# A nanobody on the helical face of a PadR-family regulator

Our target was a PadR family transcriptional regulator from *Faecalibacterium prausnitzii*, a member of a family of bacterial proteins that control gene expression; the sequence shown may be one domain of it.

Target sequence: MGVSENLKRGVTEIVLLALLSQQDMYGYEMAQAMRERSHEKFTLLETSMYPTLYRLQDNGYISAREELVGKRRKRTYYHLEPAGRAYFQKIFAEYMTVQQGVQEILTSCQEEVTDIEP

The binder was a nanobody, a single antibody domain that reaches its target mainly through three loops, CDR1, CDR2 and CDR3.

Starting binder sequence: QVKLEESGGGLVQAGGSLRLSCAASGSISRVLSYGWFRQAPGKEREFVADILAPIDLPYYADSVKGRFTIYRDNYKNTVYLQMNSLKPEDTAVYYCNALDLNTLEDYWGQGTQVTVSS

Computed backbone of the complex, before any changes:
């Protein structure tokens, strides 16, 4: 049973930029890393990643280069730029804030008594 | 409010090693990232490395990849920069930096001098 596309859409930039902070990667490689490192919990088709990659590139957050692989294949490798690192830190902080807020709301729904003052 | 205190700078021969330390105190539970920047005379301060505190994810400037390692201690109060294979071009004042998780404001240490002689 997979995670819904709506939930994945909110965090796809974070995941892609975190992967690229480690090394330059091409699309298939990133899709494979998502699957493997999440233990199959976060999977995304390679074709579903490209709109996000293009937007990140247009904003100057990542760059792309072509490399020849083997005899006939070209691959587009993506590279994290300094502006992209700063952007990643910002959206990761936003994610942590949202995640904490959701956790606090869910915890409050366990019927814990709150202080009620006249 | 985060207070940062660097140590470990000094004079070292090219090819040598140094380890910089940054002791953090104050509101350290709210730190998004710790990092190191450096500034040589007459140049702008440049990024060296950082570590994303919630998950200990390191990121390096291209000029130091493979030679420098950023890491934190078990208590998460001290950030280290292990600098190997030092070059004269690494000579600079090194500054510890922290980013606040909520405001993204920078906190800076006073700096520690690293001098690499040929």

Residues are numbered sequentially along each chain, not by an antibody scheme. Everything here, structures and outcomes alike, was computed; no effect has been tested at the bench.

Let me show you how the starting design sat. The target offered a mostly helical surface. Its greasy part was F88, F92, A93 and M96, with Q89 among them, and the positive charges of R85 and K90 lay close by. CDR2 did most of the work. Binder L52 rested against F88 and F92, P54 and I55 touched F92, and L57 reached A18, Q22 and F88. Binder D50 formed a salt bridge with R85 and a hydrogen bond to Q89, while Y59 lay against S21, L80 and R85. From CDR1, L32 covered Q89, F92 and A93, and S33 hydrogen-bonded to Q89. CDR3 added L101 against A93 and L104 against K90.

Each variant was compared with the incumbent, the best design up to that point.

## P54A

The first mutation was in CDR2, where the binder's P54 leaned on target F92. With P54A introduced, the predicted affinity of the binder for the target held steady, and the incumbent stayed as it was. A54 still touched F92 and also met M96. Alanine is small and nonpolar, like proline, which probably explains why the greasy contact survived.

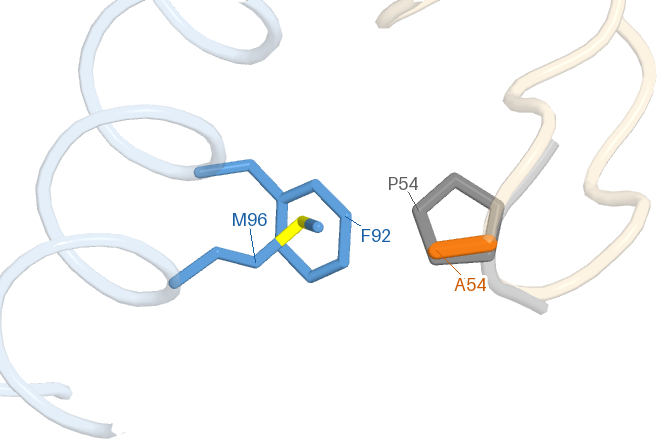
Close-up of P54A near target F92 and M96, with the old side chain in gray, the new one in orange and the target's residues in blue. Only one of the repeated predictions is pictured each time, with dashes for its possible hydrogen bonds; the discussion ignores those that don't recur across predictions.

## L32A

Next came CDR1, where binder L32 lay across target Q89, F92 and A93. It was L32A that was being evaluated, and the resulting binder was predicted to be a looser binder of the target than the incumbent, which was kept. The model could not place A32 reliably. Alanine has much less greasy surface than leucine, so lost coverage of F92 and A93 is the likely reason.

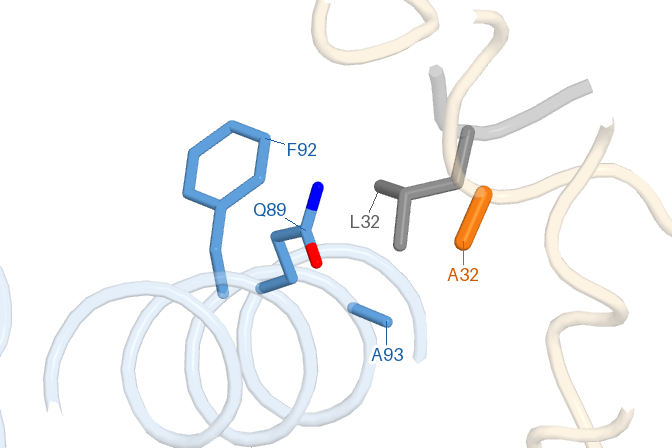
Close-up of L32A near target Q89, F92 and A93.

## D50G + N102S

This variant carried two mutations. In CDR2, binder D50 held the salt bridge with R85 and the hydrogen bond to Q89; in CDR3, N102 made only marginal contact with T97. Predicted binding after D50G + N102S was weaker, and the incumbent stood. Neither new residue kept a steady contact with the target. Binder Y59 picked up a hydrogen bond to Q89 but left L80, and L99 moved against Q89. Glycine has no side chain to pair with R85, which may well account for the loss, though N102S was not tested separately.

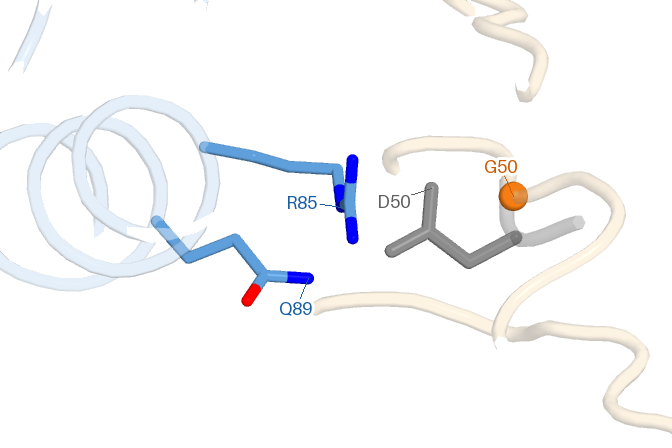
Close-up of D50G near target R85 and Q89.

## L52Y + L104N

Two leucines changed here: L52 in CDR2, set against target F88 and F92, and L104 in CDR3, set against K90. With L52Y + L104N introduced, the affinity of the binder for the target was predicted to fall sharply. The incumbent was retained. Neither new side chain could be positioned with any confidence. Both mutations put polar groups where greasy ones had been, a plausible cause, but the pair cannot tell us which one mattered more.

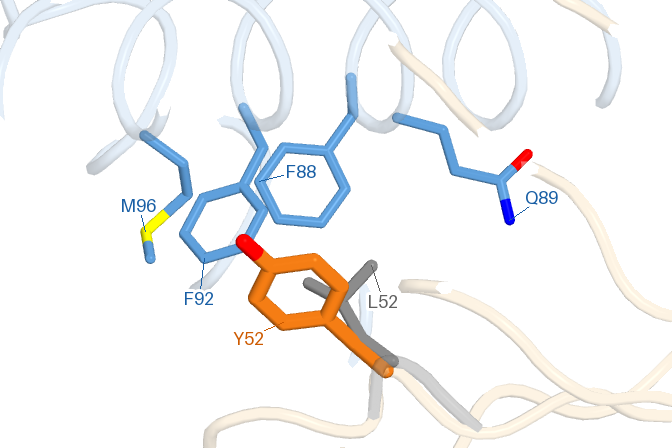
Close-up of L52Y, laid onto the earlier design's pose, near target F88, Q89, F92 and M96.

## L32F + I55L

Now back to L32, over Q89, F92 and A93, together with I55, the CDR2 residue touching F92. It was L32F + I55L that was being evaluated, and the resulting binder was, by prediction, a far looser binder of the target than the incumbent, which remained in place. Neither F32 nor L55 settled into a dependable position. Both replacements are still greasy, so loss of hydrophobic character is not the explanation; the extra bulk of phenylalanine is one possibility, with I55L unresolved.

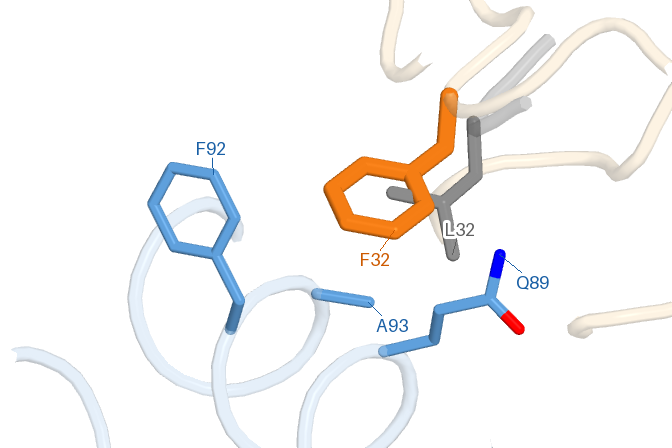
Close-up of L32F near target Q89, F92 and A93.

## L99K

In CDR3, binder L99 had only a glancing contact with target Q89. Predicted binding after L99K was stronger, so K99 was carried forward into a new incumbent. Yet K99 had the same glancing contact with Q89 that leucine had, so the contacts do not explain the gain. Perhaps a charged side chain simply suits this exposed edge better than a greasy one.

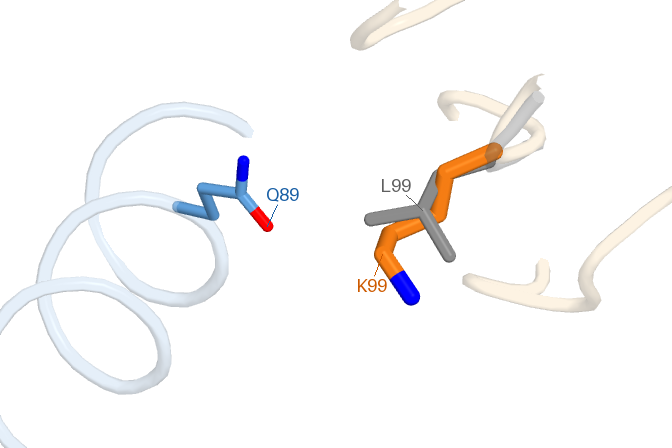
Close-up of L99K near target Q89.

## L52F + L104P

The same two leucine positions came up again, L52 against F88 and F92, and L104 against K90. With L52F + L104P introduced, the affinity of the binder for the target fell a long way in the prediction, and the K99 design stayed the incumbent. F52 kept F88 and F92 and even added Q89, while P104 had no steady contact. Counting neighbors at position 52 therefore does not explain the drop. Proline's rigidity may have disturbed CDR3, or phenylalanine may be too large; the pair leaves both open.

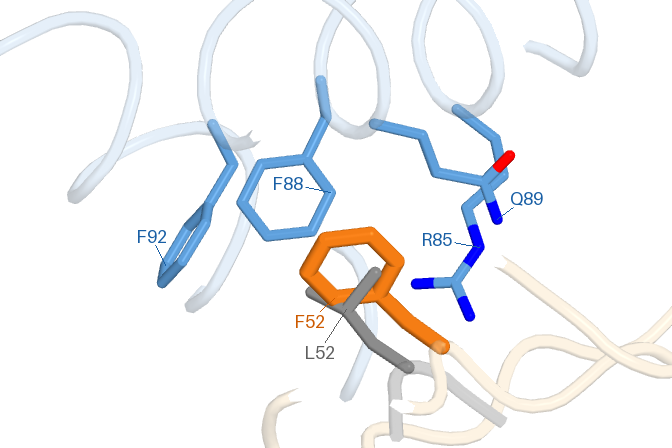
Close-up of L52F near target R85, F88, Q89 and F92.

## L52E

This time L52 changed alone, again starting from its place against F88 and F92. It was L52E that was being evaluated, and the resulting binder was predicted to be a much looser binder of the target than the incumbent, which was unchanged. No reliable position emerged for E52. A negative charge facing two phenylalanines is a poor match, and that is the probable reason, even with R85 in the neighborhood.

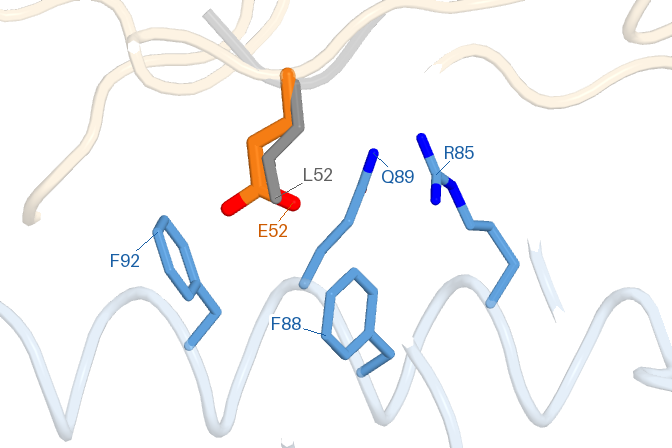
Close-up of L52E, laid onto the earlier design's pose, near target R85, F88, Q89 and F92.

## L52I

Once more L52, with F88 and F92 as its partners. Predicted binding after L52I was stronger, and I52 joined K99 in the new incumbent. I52 touched R85 and Q89 as well as the two phenylalanines, and K99 now lay more firmly against Q89. Isoleucine is as greasy as leucine but branched nearer the backbone, and that shape probably suits this spot.

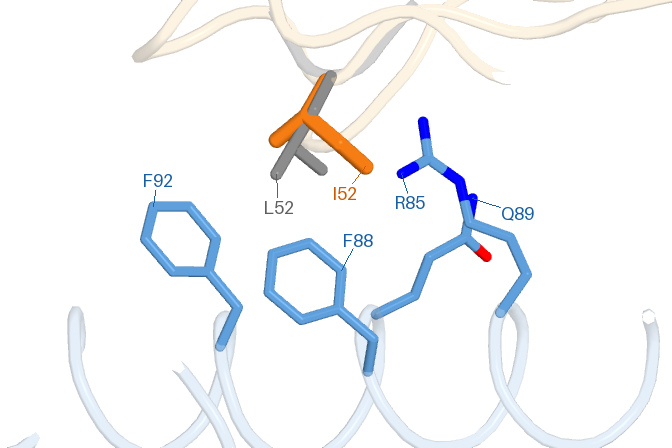
Close-up of L52I near target R85, F88, Q89 and F92.

## D50W + I55V

Here D50, with its salt bridge to R85 and hydrogen bond to Q89, changed along with I55, which touched F92. With D50W + I55V introduced, the predicted affinity of the binder for the target fell heavily, so the incumbent held its place. W50 lay against R85, F88 and Q89, and V55 kept F92. Binder F47 gained R85, but I52 lost R85 and Q89, and L57 lost S21. Tryptophan supplies plenty of surface but no negative charge for R85, a likely part of the problem, though I55V shared the variant.

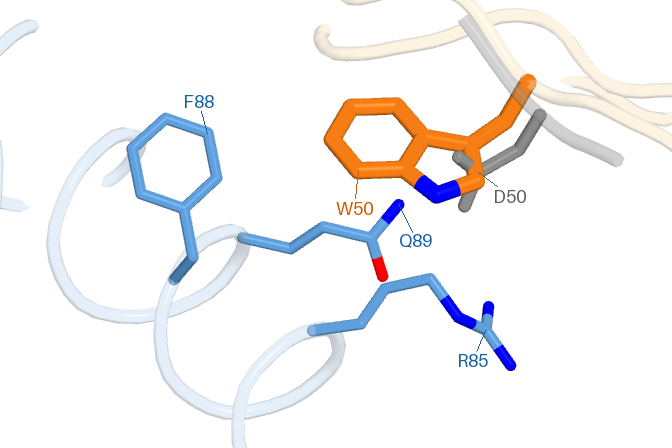
Close-up of D50W near target R85, F88 and Q89.

## P58T

Binder P58, in CDR2, grazed target S21 and R85. It was P58T that was being evaluated, and the resulting binder was, as modelled, about as tight a binder of the target as the incumbent, which was kept. T58 grazed the same two residues, although P54 no longer touched F92. A side chain with so little contact probably had little to lose.

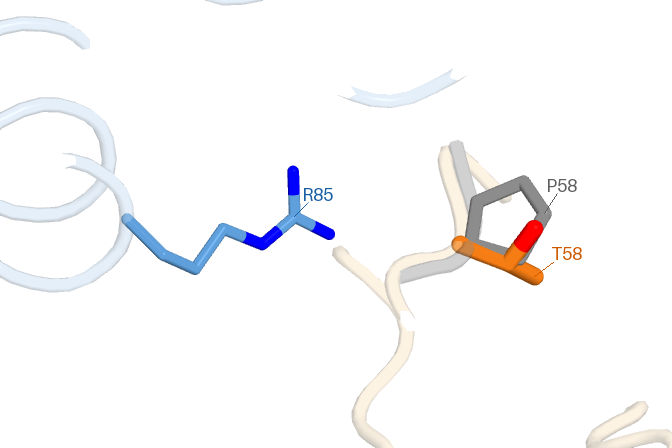
Close-up of P58T near target R85.

## Y59F + L104G

In the incumbent, the side chain of binder Y59 hydrogen-bonded to the backbone of L80 and lay against L80 and R85, while L104 met K90. Predicted binding after Y59F + L104G was about the same, and neither mutation was carried forward. F59 touched S21, L80, R85 and F88; G104 touched nothing steadily. F47 gained R85, I52 lost it, and L57 lost both S21 and its backbone hydrogen bond to R85. Phenylalanine keeps the aromatic ring, which may have made up for the missing hydroxyl, though opposing effects from the two mutations could also have canceled.

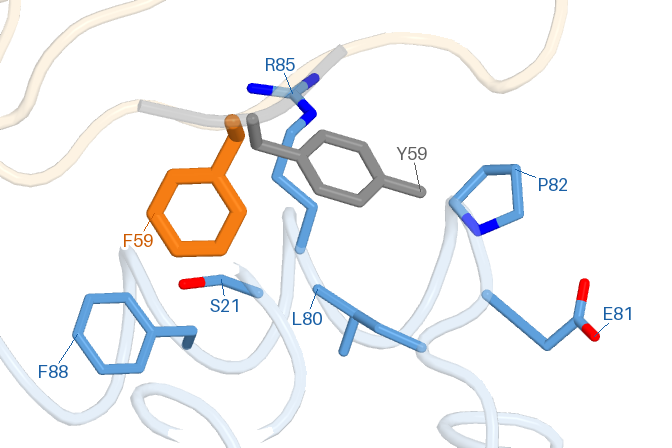
Close-up of Y59F near target S21, L80, E81, P82, R85 and F88.

## L57Y

Binder L57 lay against A18, S21 and F88, and its backbone hydrogen-bonded to R85. With L57Y introduced, the affinity of the binder for the target was predicted to drop steeply, leaving the incumbent in place. Y57's side chain hydrogen-bonded to the backbone of A18 and touched A18, S21 and Q22, but the contacts with F88 and R85 were gone. Tyrosine is larger and more polar than leucine, so it probably fitted this greasy spot poorly.

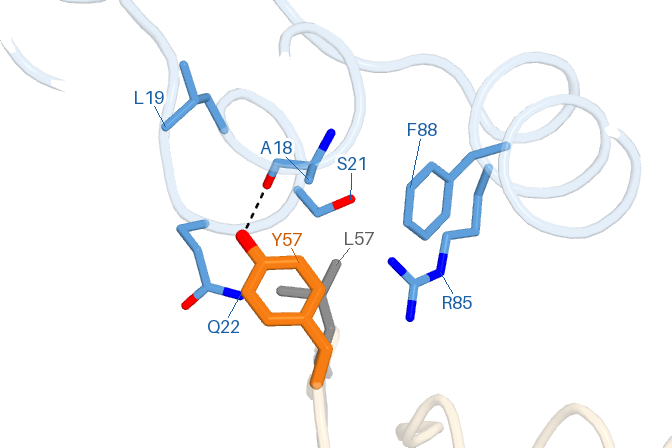
Close-up of L57Y near target A18, L19, S21, Q22, R85 and F88.

## K99Q

Position 99 returned, with K99 now resting against Q89. It was K99Q that was being evaluated, and the resulting binder was predicted to be a looser binder of the target than the incumbent, so K99 stayed. Q99 only skimmed Q89, and binder S33 lost its hydrogen bond to that same residue. Glutamine is polar too, so polarity alone does not seem to be enough; lysine's charge or greater length may matter.

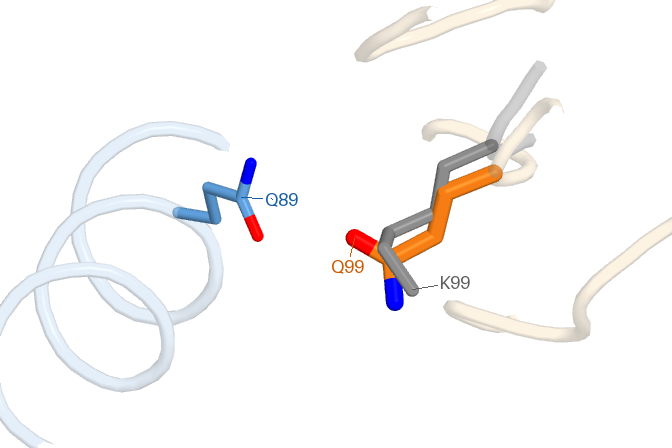
Close-up of K99Q near target Q89.

## S33A + D56N

Two mutations again: S33 in CDR1, hydrogen-bonded to Q89, and D56 in CDR2, with no steady target contact. Predicted binding after S33A + D56N was stronger, and both were carried forward with K99 and I52. A33 had only slight contact with Q89, and N56 still had none that was steady. The contacts do not explain the gain, and the two mutations were never separated.

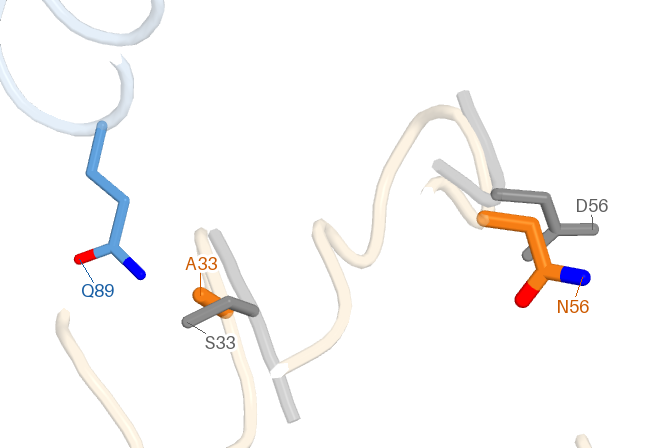
Close-up of S33A + D56N near target Q89.

## A33K + D50I

A33, lightly touching Q89, changed together with D50, which paired with R85 and hydrogen-bonded to Q89. With A33K + D50I introduced, the predicted affinity of the binder for the target fell severely, and the incumbent stood. Neither new side chain could be placed dependably. The variant swapped a negative charge for a greasy group and added a positive one, probably a bad exchange close to R85.

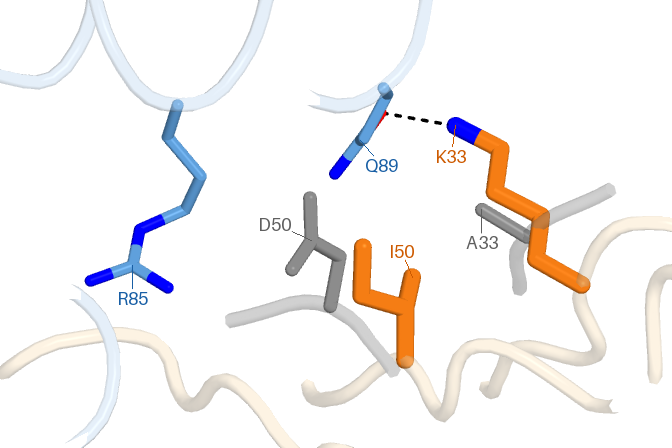
Close-up of A33K + D50I near target R85 and Q89.

## L32R

L32 still covered Q89, F92 and A93. It was L32R that was being evaluated, and the resulting binder was, in the model, a far looser binder of the target than the incumbent, which was retained. R32 found no steady contact. L101 gained Q89, but D50 no longer lay against R85, P54 lost M96 and Y59 lost P82. Placing a charge where a greasy side chain had met F92 and A93 is the likely cause.

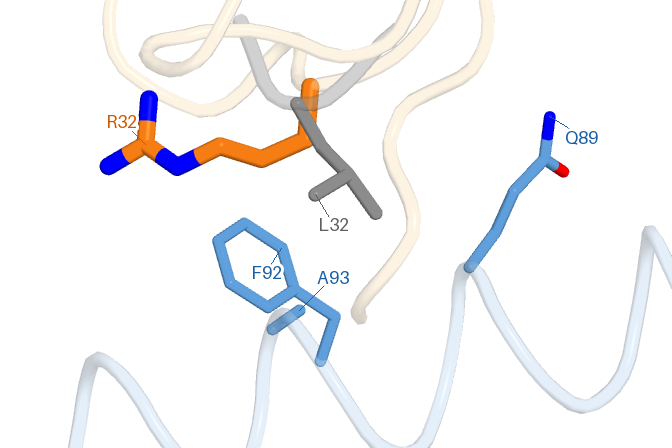
Close-up of L32R near target Q89, F92 and A93.

## A33Y + L57V

Lastly, A33, with its slight contact to Q89, changed alongside L57, which lay against A18, S21 and F88 and hydrogen-bonded to R85 through its backbone. Predicted binding after A33Y + L57V was far weaker, so neither mutation was kept. Both new side chains lacked a trustworthy position. Tyrosine adds bulk at 33 and valine removes some at 57; either could be responsible.

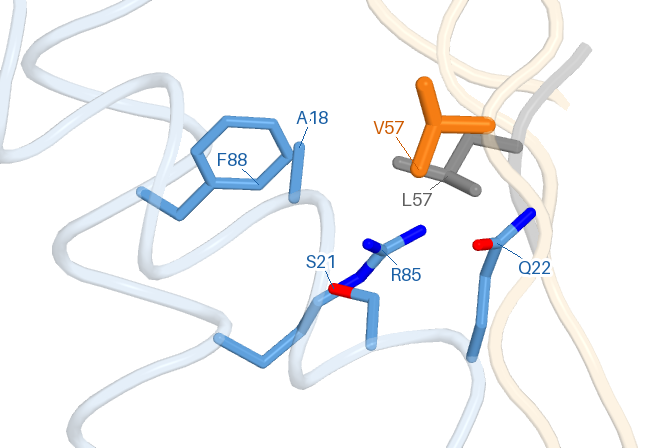
Close-up of L57V near target A18, S21, Q22, R85 and F88.

## The final design

The best design overall was therefore the start plus S33A, L52I, D56N and L99K, predicted to bind far more strongly than the starting design. Its modelled interface deserves moderate confidence.

Final binder sequence: QVKLEESGGGLVQAGGSLRLSCAASGSISRVLAYGWFRQAPGKEREFVADIIAPINLPYYADSVKGRFTIYRDNYKNTVYLQMNSLKPEDTAVYYCNAKDLNTLEDYWGQGTQVTVSS

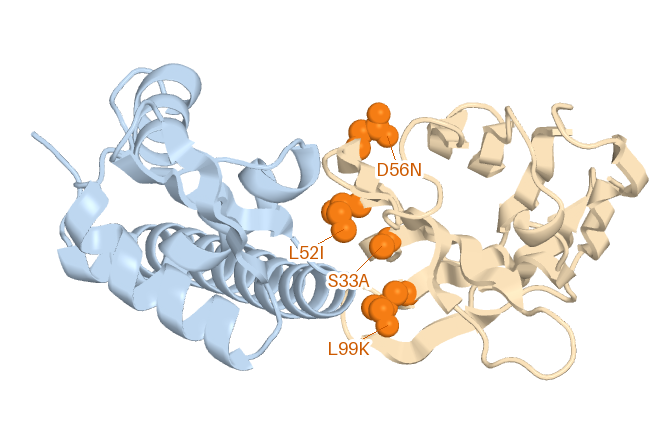
The whole final complex, with the target in pale blue, the binder in pale orange and the side chains that differ from the start as orange spheres.

## What this target wants from a binder

The predictions favor a greasy CDR1 and CDR2 surface against the target's F88, F92 and A93, with a negative charge beside R85.

At position 32, leucine looks best: alanine and arginine each lost ground alone, and phenylalanine did so in a pair. At 52, isoleucine was favored over leucine, while glutamate was strongly disfavored; tyrosine and phenylalanine failed only in pairs. At 57, leucine is the safe choice, since tyrosine failed alone and valine in company.

Keep aspartate at 50. Glycine, tryptophan and isoleucine all accompanied losses, though never alone. At 99, lysine was favored over both leucine and glutamine. At 33, small alanine came with a gain and bulkier lysine and tyrosine with losses, always alongside another mutation.

There is freedom elsewhere. Positions 54 and 58 tolerated the single changes tried, and 59 seems to need its aromatic ring more than its hydroxyl. Positions 55 and 104 remain unresolved. Above all, the predictions advise against putting charge or polar bulk into the greasy center of this interface.